Antibody mutations at the interface with a Cro/CI family regulator

This site on a Cro/CI family transcriptional regulator mixes aromatic and aliphatic side chains with arginines and neutral polar groups. A binder must cover the hydrophobic surface while supplying partners for the polar atoms it takes out of water.

Target: MKKDRAIELLGGTPKKAAEAMGYRAVQTIYLWPDVLPQATADRVMGVVGRMSKPGKRRRRAQPTTQEHGHA

Starting antibody Fv: VH: QVQLVQSGAEVKKPGSSVKVSCKASGYTFTDYYMSWVRQAPGQGLEWIGGIDPDEGITNYNAKFQGRVTITVDKSTTTAYMELSSLRSEDTAVYFCARLGDLEGYLGMDVWGQGTTVTVSS VL: DIQMTQSPSSLSASVGDRVTITCKASQSINNFLAWYQQKPGKAPKFLIYAASSRASGVPDRFSGSGSGTDFTLTISSLQPEDFATYFCQQLYGSSITFGQGTKLEIK

Predicted complex (target, then binder):
């Protein structure tokens, strides 16, 4: 997974991607390698899947309902 | 009174390793990416790599990949940079520097005082 | 990696002069450019971010401009305390790179 694709999936900006991933330091997104390590890519796909659920964000959103998890 | 305080000067032989510490105070350590930068005598600045102190995620300059390890200890708010297989060209002042978040624009807004590492036989 | 090339490598100027230092990126970095001032024996000091915004406490005689690949740092009226080496730095790519530095000497 390329860095630019991951950022797009996570909200389109490094700030939104950091919020979605739960990273405290936005600089972590800026300094991602151009091609993400597999562990990071897997975490991105897990986060993207959770973003499609009603009321789900990186905050304490409740309740949740299962929906499409395609990314 | 954001402050980064580094460990003292080191004299090393070729082939050995050095580990420089950087103690952070006056801010939430886990909120800011920590970078390491070096400067050989009379030369420019060279980024070594950095770490997200909360997640432990690292990124290294390809030049140092395989010789450098950057770590943190959250309980002591201290970052570490270890450089192995030292050569004479690794003689430099080593800085830690925090990356600020200035509305999505990155800059090293706080620097440690520097640690002189001398590699000589 | 994005290469940053500064010009000139060194220059001499008198107090009161207007000084311009340039930095060129090997590819567009938009405005993701910082400038640093470093005095002998000291850590670099954060000067400019976002190509043109002054960091806190930086005198208004320092200004930055540019976007894309071509950037300038200008000191409108050189002071004795401005004797230093100046570095540009980019954070657009997946790694951090600095220009090679410009040494400013006071005549």
């Amino acid at each position: 997974m390329k860095k630019d694709r991951a950022i797009e999936l996570l909200g389109g900006t490094p700030k939104k991607a950091a919020e979605a991933m739960g990273y405290r330091a936005v600089q972590t997104i800026y300094l991602w390698p151009d091609v993400l390590p597999q562990a990071t890519a897997d975490r991105v796909m897990g986060v993207v899947g959770r973003m499609s659920k009603p009321g789900k964000r990186r905050r304490r959103a409740q309740p949740t309902t299962q929906e499409h998890g395609h990314a | 009174q954001v402050q980064l305080v580094q460990s003292g000067a080191e004299v090393k032989k070729p082939g050995s390793s050095v580990k420089v510490s950087c103690k952070a105070s006056g801010y939430t350590f886990t909120d800011y990416y920590m970078s390491w930068v070096r400067q050989a005598p009379g030369q420019g600045l060279e980024w070594i790599g950095g770490i997200d102190p909360d997640e432990g995620i690292t990124n290294y300059n390809a030049k140092f990949q395989g010789r450098v390890t950057i770590t943190v200890d959250k309980s002591t708010t201290t970052a570490y940079m270890e450089l192995s297989s030292l050569r004479s060209e690794d003689t430099a002042v080593y800085f830690c520097a925090r990356l600020g978040d200035l509305e999505g624009y990155l800059g090293m807004d706080v620097w440690g005082q520097g640690t002189t590492v001398t590699v000589s036989s | 990696d994005i290469q940053m090339t500064q010009s000139p490598s060194s220059l001499s100027a008198s107090v009161g002069d207007r000084v311009t230092i340039t930095c060129k990126a090997s590819q567009s970095i938009n405005n993701f450019l910082a400038w640093y001032q470093q005095k002998p024996g000291k850590a670099p000091k954060f000067l400019i971010y976002a190509a043109s915004s002054r960091a806190s406490g930086v005198p208004d005689r320092f200004s930055g401009s540019g976007s894309g690949t071509d950037f300038t740092l200008t000191i409108s009226s050189l002071q004795p305390e401005d004797f230093a080496t100046y570095f540009c730095q980019q954070l657009y790519g997946s790694s951090i790179t600095f220009g090679q530095g410009t040494k400013l000497e006071i005549k």

All structures and binding effects here come from computation, not experiment. Antibody residues are marked HC (heavy chain) or LC (light chain) and numbered sequentially along each chain; unmarked residues belong to the target. Each mutant is made from, and compared with, the best design so far, called the incumbent.

1. With HC D31T and HC Y32P, predicted binding is weaker. Threonine gives up the salt bridge between HC D31 and R24, and proline loses the tyrosine's faint contact with A25 and Q27. The backbone hydrogen bond from HC G104 to Y30 also disappears. The lost charge pair is a plausible cause, though proline may also distort the loop.

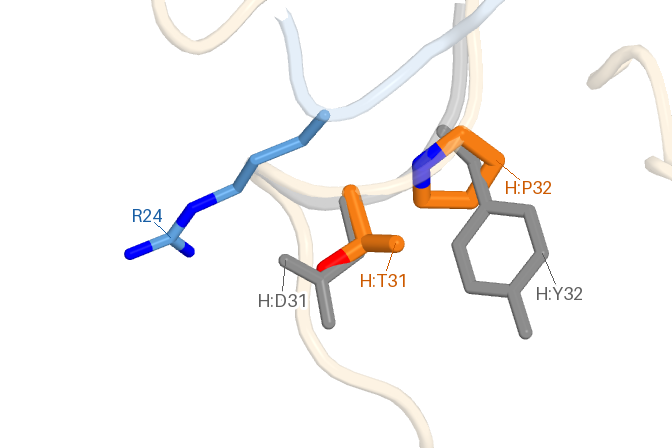
HC D31T and HC Y32P near R24, with the old binder overlaid on the new pose, old side chains gray, new ones orange and target residues blue. Throughout, dashed lines are the polar contacts of just the one model drawn; the description keeps to bonds found in a majority of the models.

2. HC T28L with HC Y33L is predicted to destabilize the complex. HC position 28 only grazes R24 either way. HC L33 still lies against Q27, T28 and L31, but HC L99 no longer packs against Q27. The broad tyrosine ring may fill this space better than leucine.

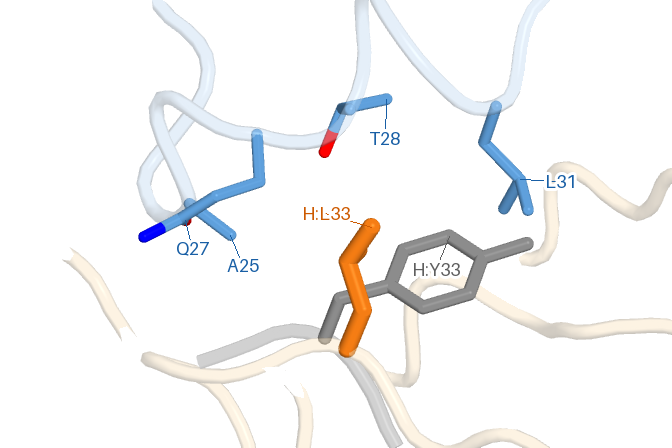
HC Y33L beside A25, Q27, T28 and L31.

3. The mutant carrying HC T30V and HC E55D is expected to be a much weaker binder. It yields no reliable structure, so its contacts are unknown. Valine lacks the hydroxyl with which threonine could hydrogen-bond to R24, and aspartate may be too short to keep glutamate's packing on Y23 and salt bridge with R43.

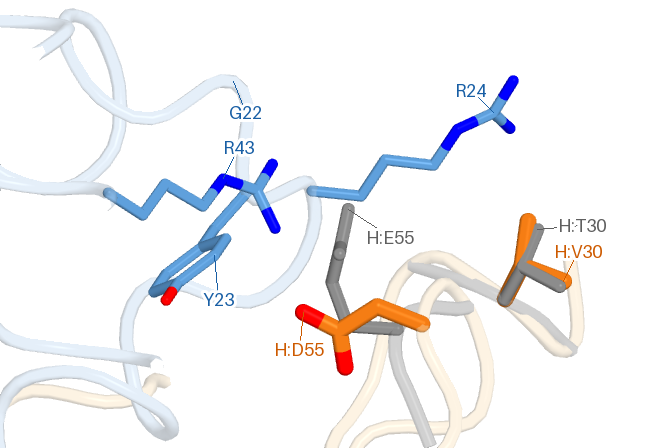
HC E55D and HC T30V overlaid on the incumbent's pose, near Y23, R24 and R43.

4. For HC T30D, HC L99Y and HC G100L, the predicted effect is strongly negative, and no dependable pose emerges. In the incumbent, HC T30 hydrogen-bonds to R24, and the backbones of HC L99 and HC G100 to Q27. Larger side chains could push this stretch of CDR-H3 out of reach of the glutamine.

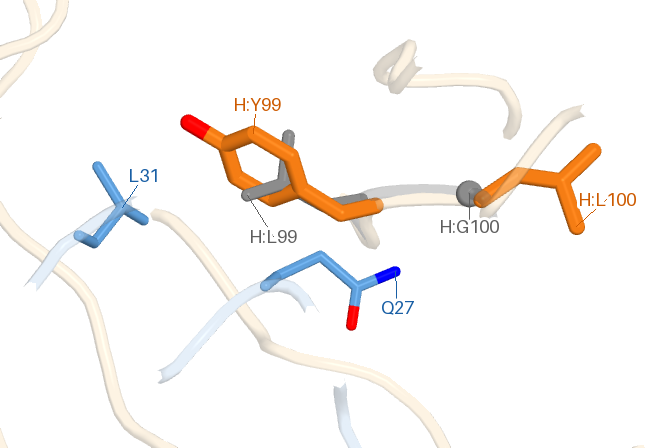
HC L99Y and HC G100L overlaid on the incumbent's pose, near Q27 and L31.

5. HC L106F, LC S94H and LC I96A make predicted binding far weaker and leave the pose uncertain. Originally, HC L106 rests against Q27 and Y30, LC I96 covers L31, and LC S94 hydrogen-bonds to K3, D34 and the W32 backbone. The new rings may crowd the interface, while alanine may leave L31 exposed.

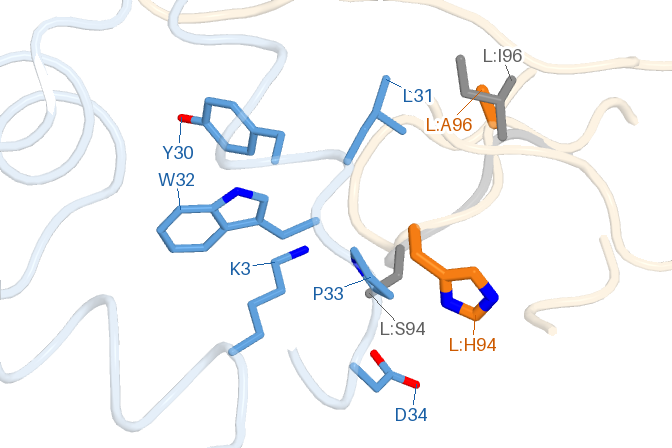
LC S94H and LC I96A overlaid on the incumbent's pose, near K3, L31, W32 and D34.

6. HC D31Q, HC E55D and LC S94W are predicted to destabilize the complex severely. The new contacts cannot be assigned, but glutamine cannot keep the salt bridge with R24, aspartate shortens the reach toward R43, and tryptophan probably overfills the serine's polar niche.

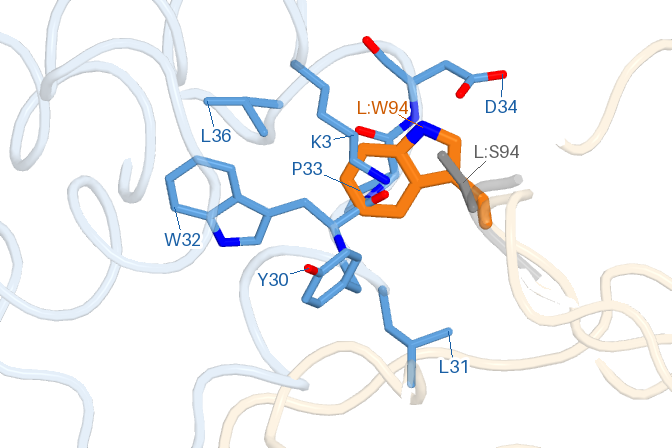
LC S94W overlaid on the incumbent's pose, near K3, W32, P33 and D34.

7. With HC D52T, HC E55Q and LC S94E, predicted binding is much weaker, with no trustworthy pose. The mutations replace the aspartate that hydrogen-bonds to T28, neutralize the partner of R43, and put a carboxylate where serine bonded to D34. Repulsion from D34 is plausible, but the effects cannot be separated.

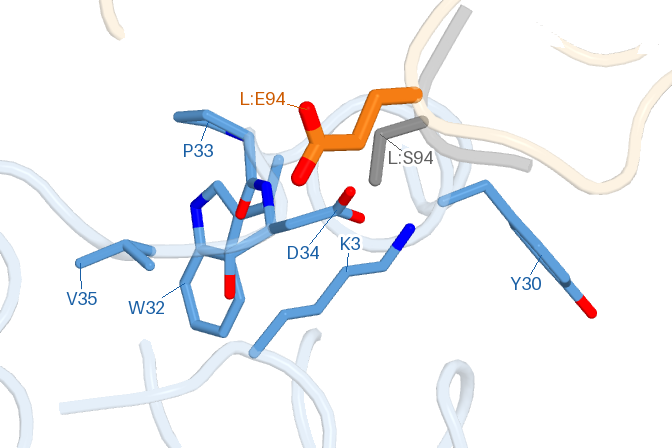
LC S94E overlaid on the incumbent's pose, near K3, P33 and D34.

8. HC D52N with LC I96M is expected to give a far weaker binder, whose placement is unresolved. Both changes look conservative, yet an amide may accept the hydrogen bond from T28 less well than a carboxylate, and flexible methionine may fit L31 less snugly than isoleucine.

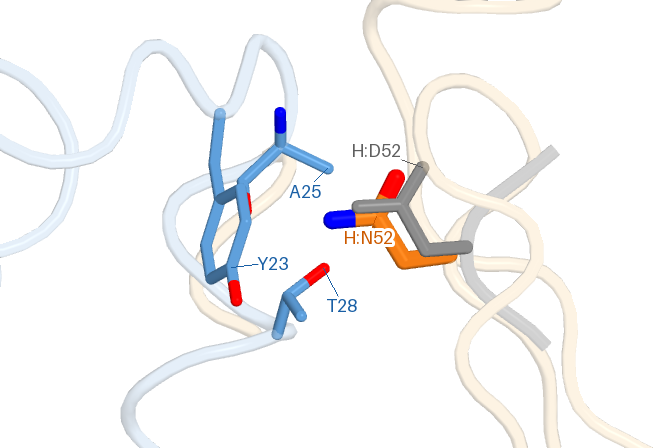
HC D52N overlaid on the incumbent's pose, near Y23, A25 and T28.

9. For HC T30L and HC E55Q, the predicted effect is positive, and this mutant becomes the incumbent. Leucine trades a hydrogen bond to R24 for packing against it. Glutamine stays against Y23, replaces the R43 salt bridge with a hydrogen bond, and adds another to the G22 backbone. Unlike a carboxylate, its amide can donate to a backbone carbonyl, which may repay the lost charge, although neither mutation is tested alone.

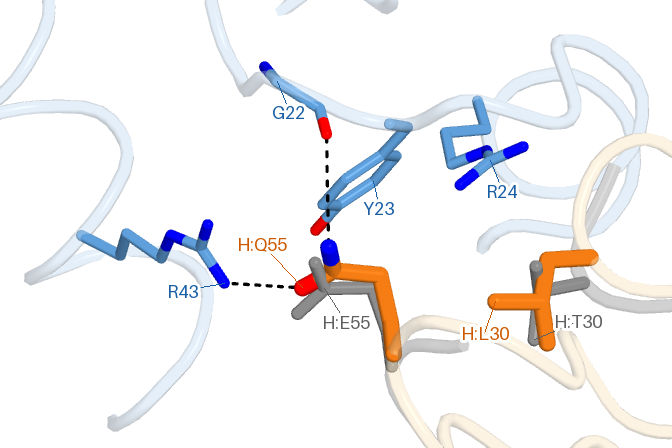
HC E55Q and HC T30L beside G22, Y23, R24 and R43.

10. HC D52L, HC N59W and HC G104Y are predicted to destabilize the complex greatly, and no credible pose results. The replaced residues hydrogen-bond to T28, the L31 backbone and Y30, respectively, the glycine through its own backbone. Bulky substitutes probably disrupt these close polar contacts.

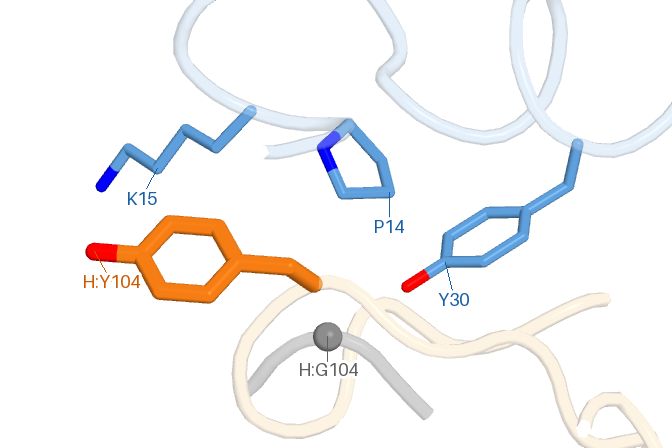
HC G104Y with P14, K15 and Y30.

11. HC L30I and HC I57V leave predicted binding essentially unchanged and are not kept. Isoleucine still rests on R24, and valine on Y23 and T28. HC D54 gains a salt bridge with R24 and HC N59 gains packing, perhaps offsetting lost backbone hydrogen bonds from HC L99 to Q27 and HC G104 to Y30.

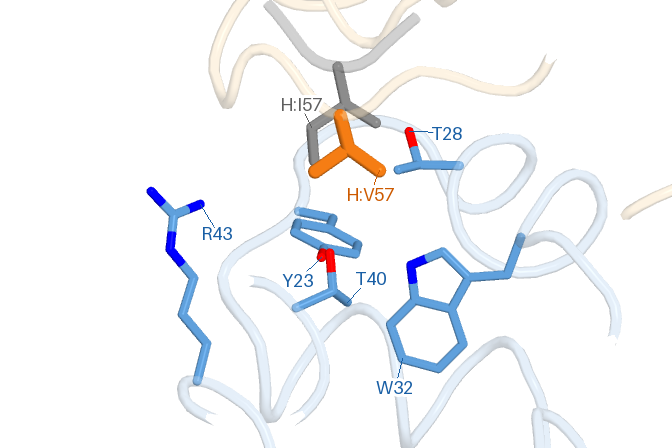
HC I57V with Y23, T28 and W32.

12. The mutant with HC Y33T and LC S94M is expected to be a much weaker binder. Threonine keeps Q27 and L31 but loses T28. Methionine contacts P33 and D34, whereas the serine in this incumbent packs only against P33. The HC G104 hydrogen bond to Y30 and HC L106 packing on Q27 also vanish, suggesting a loosened CDR-H3.

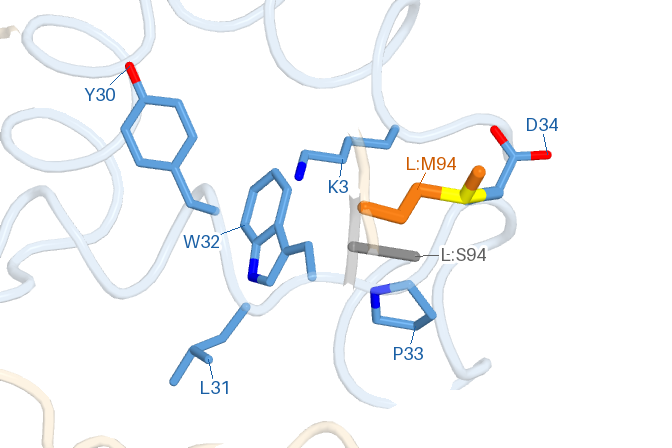
LC S94M beside W32, P33 and D34.

13. HC D101E and HC Y105K are predicted to stabilize the complex, and both are carried forward. The longer glutamate extends packing from V26 to Q27 as well, while lysine gives up the tyrosine's marginal contact with Y30. HC L99 gains contact with L31 as HC Y33 loses T28. The added reach may help, but an indirect contribution from lysine remains possible.

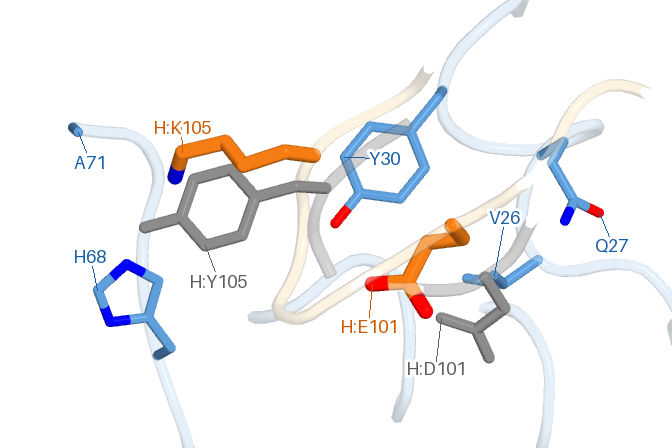
HC D101E and HC Y105K with V26, Q27 and Y30.

14. With HC G100A, LC F32S and LC I96L, predicted binding is stronger, giving a new incumbent. Before and after, HC position 100 grazes Q27, LC position 32 has no persistent contact, and LC position 96 covers L31. HC Y33 gains a backbone hydrogen bond to Q27, and LC S94 loses its packing on P33. These small shifts do not clearly explain the gain.

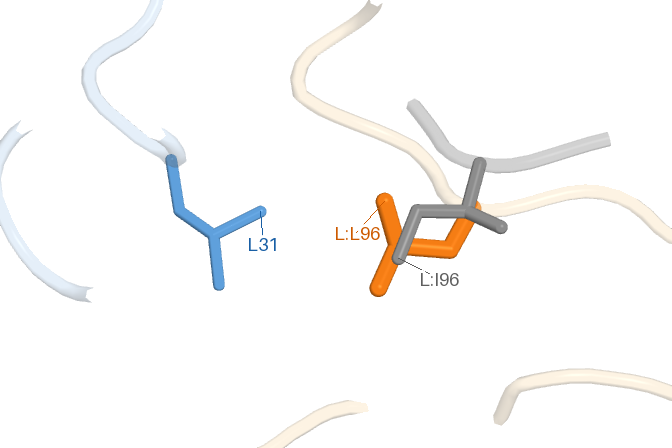
LC I96L beside L31.

15. For HC L30E, HC Y33L and HC Q55Y, the predicted effect is strongly negative. Glutamate packs against R24 as leucine did, forming no salt bridge. HC L33 keeps its packing and adds T28, but loses the backbone hydrogen bond to Q27. HC Y55 retains the G22 bond and lies against G22, Y23 and P63, but drops the R43 bond. Extra packing apparently fails to replace these polar contacts.

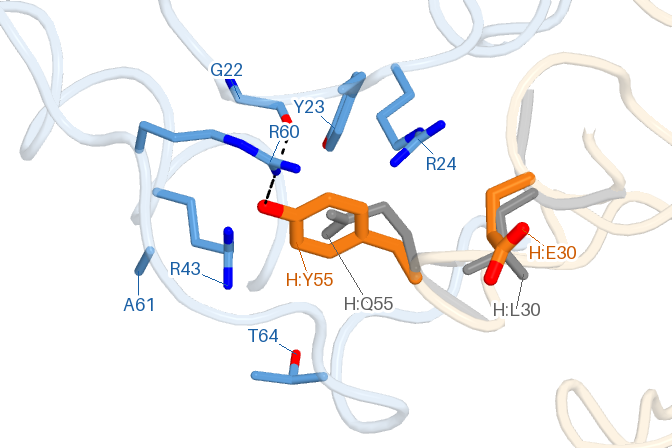
HC Q55Y and HC L30E near G22, Y23, R24 and R43, with the old binder overlaid on the new pose.

16. HC I57V, HC L99P and LC S94T make predicted binding far weaker, and the pose shifts. Valine preserves contact with Y23 and T28, and threonine settles against W32, which serine only brushed. Proline loses leucine's packing on Q27 and L31 and its backbone hydrogen bond to Q27, while HC E101 leaves V26 and Y30. Since mutant 11 tolerates HC I57V, the proline or threonine is the likelier cause.

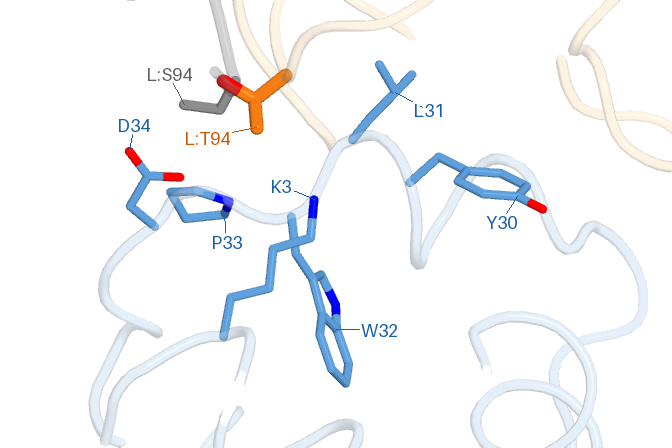
LC S94T beside L31, W32 and P33.

Mutant 14 is the best design overall, with a confidently modelled interface and predicted binding far stronger than at the start. It carries HC T30L, HC E55Q, HC G100A, HC D101E, HC Y105K, LC F32S and LC I96L.

Final design: VH: QVQLVQSGAEVKKPGSSVKVSCKASGYTFLDYYMSWVRQAPGQGLEWIGGIDPDQGITNYNAKFQGRVTITVDKSTTTAYMELSSLRSEDTAVYFCARLAELEGKLGMDVWGQGTTVTVSS VL: DIQMTQSPSSLSASVGDRVTITCKASQSINNSLAWYQQKPGKAPKFLIYAASSRASGVPDRFSGSGSGTDFTLTISSLQPEDFATYFCQQLYGSSLTFGQGTKLEIK

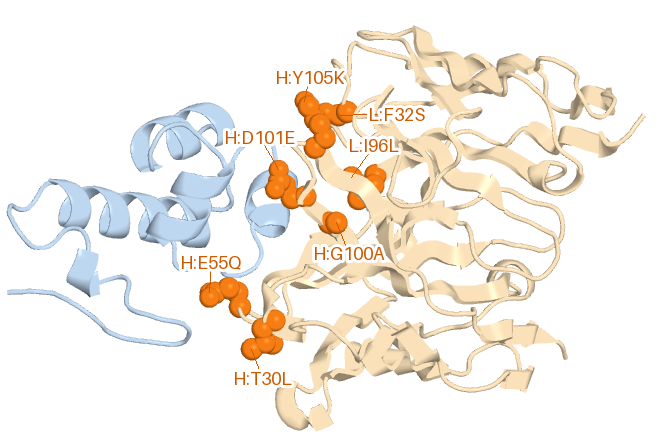
The final complex, with the target pale blue, the binder pale orange and side chains that differ from the start as orange spheres.

The predictions favor a binder that surrounds Q27, Y30 and L31 with hydrophobic side chains (HC Y33, HC L99, HC L106 and LC L96) while offering backbone hydrogen bonds to Q27 and Y30. Around this core, they favor acidic HC D31 and leucine or isoleucine at HC position 30 for R24, HC D52 for T28, and a branched aliphatic residue at HC position 57 for Y23. The amides of HC Q55 and HC N59 serve R43 and the target backbone, and the long HC E101 reaches V26 and Y30.

The predictions disfavor replacing HC D52 or HC L99, shrinking HC Y33, placing aspartate or tyrosine at HC position 55, and enlarging LC S94, even though that serine ends with little contact. Because every mutant combines mutations, these preferences for individual positions remain inferences.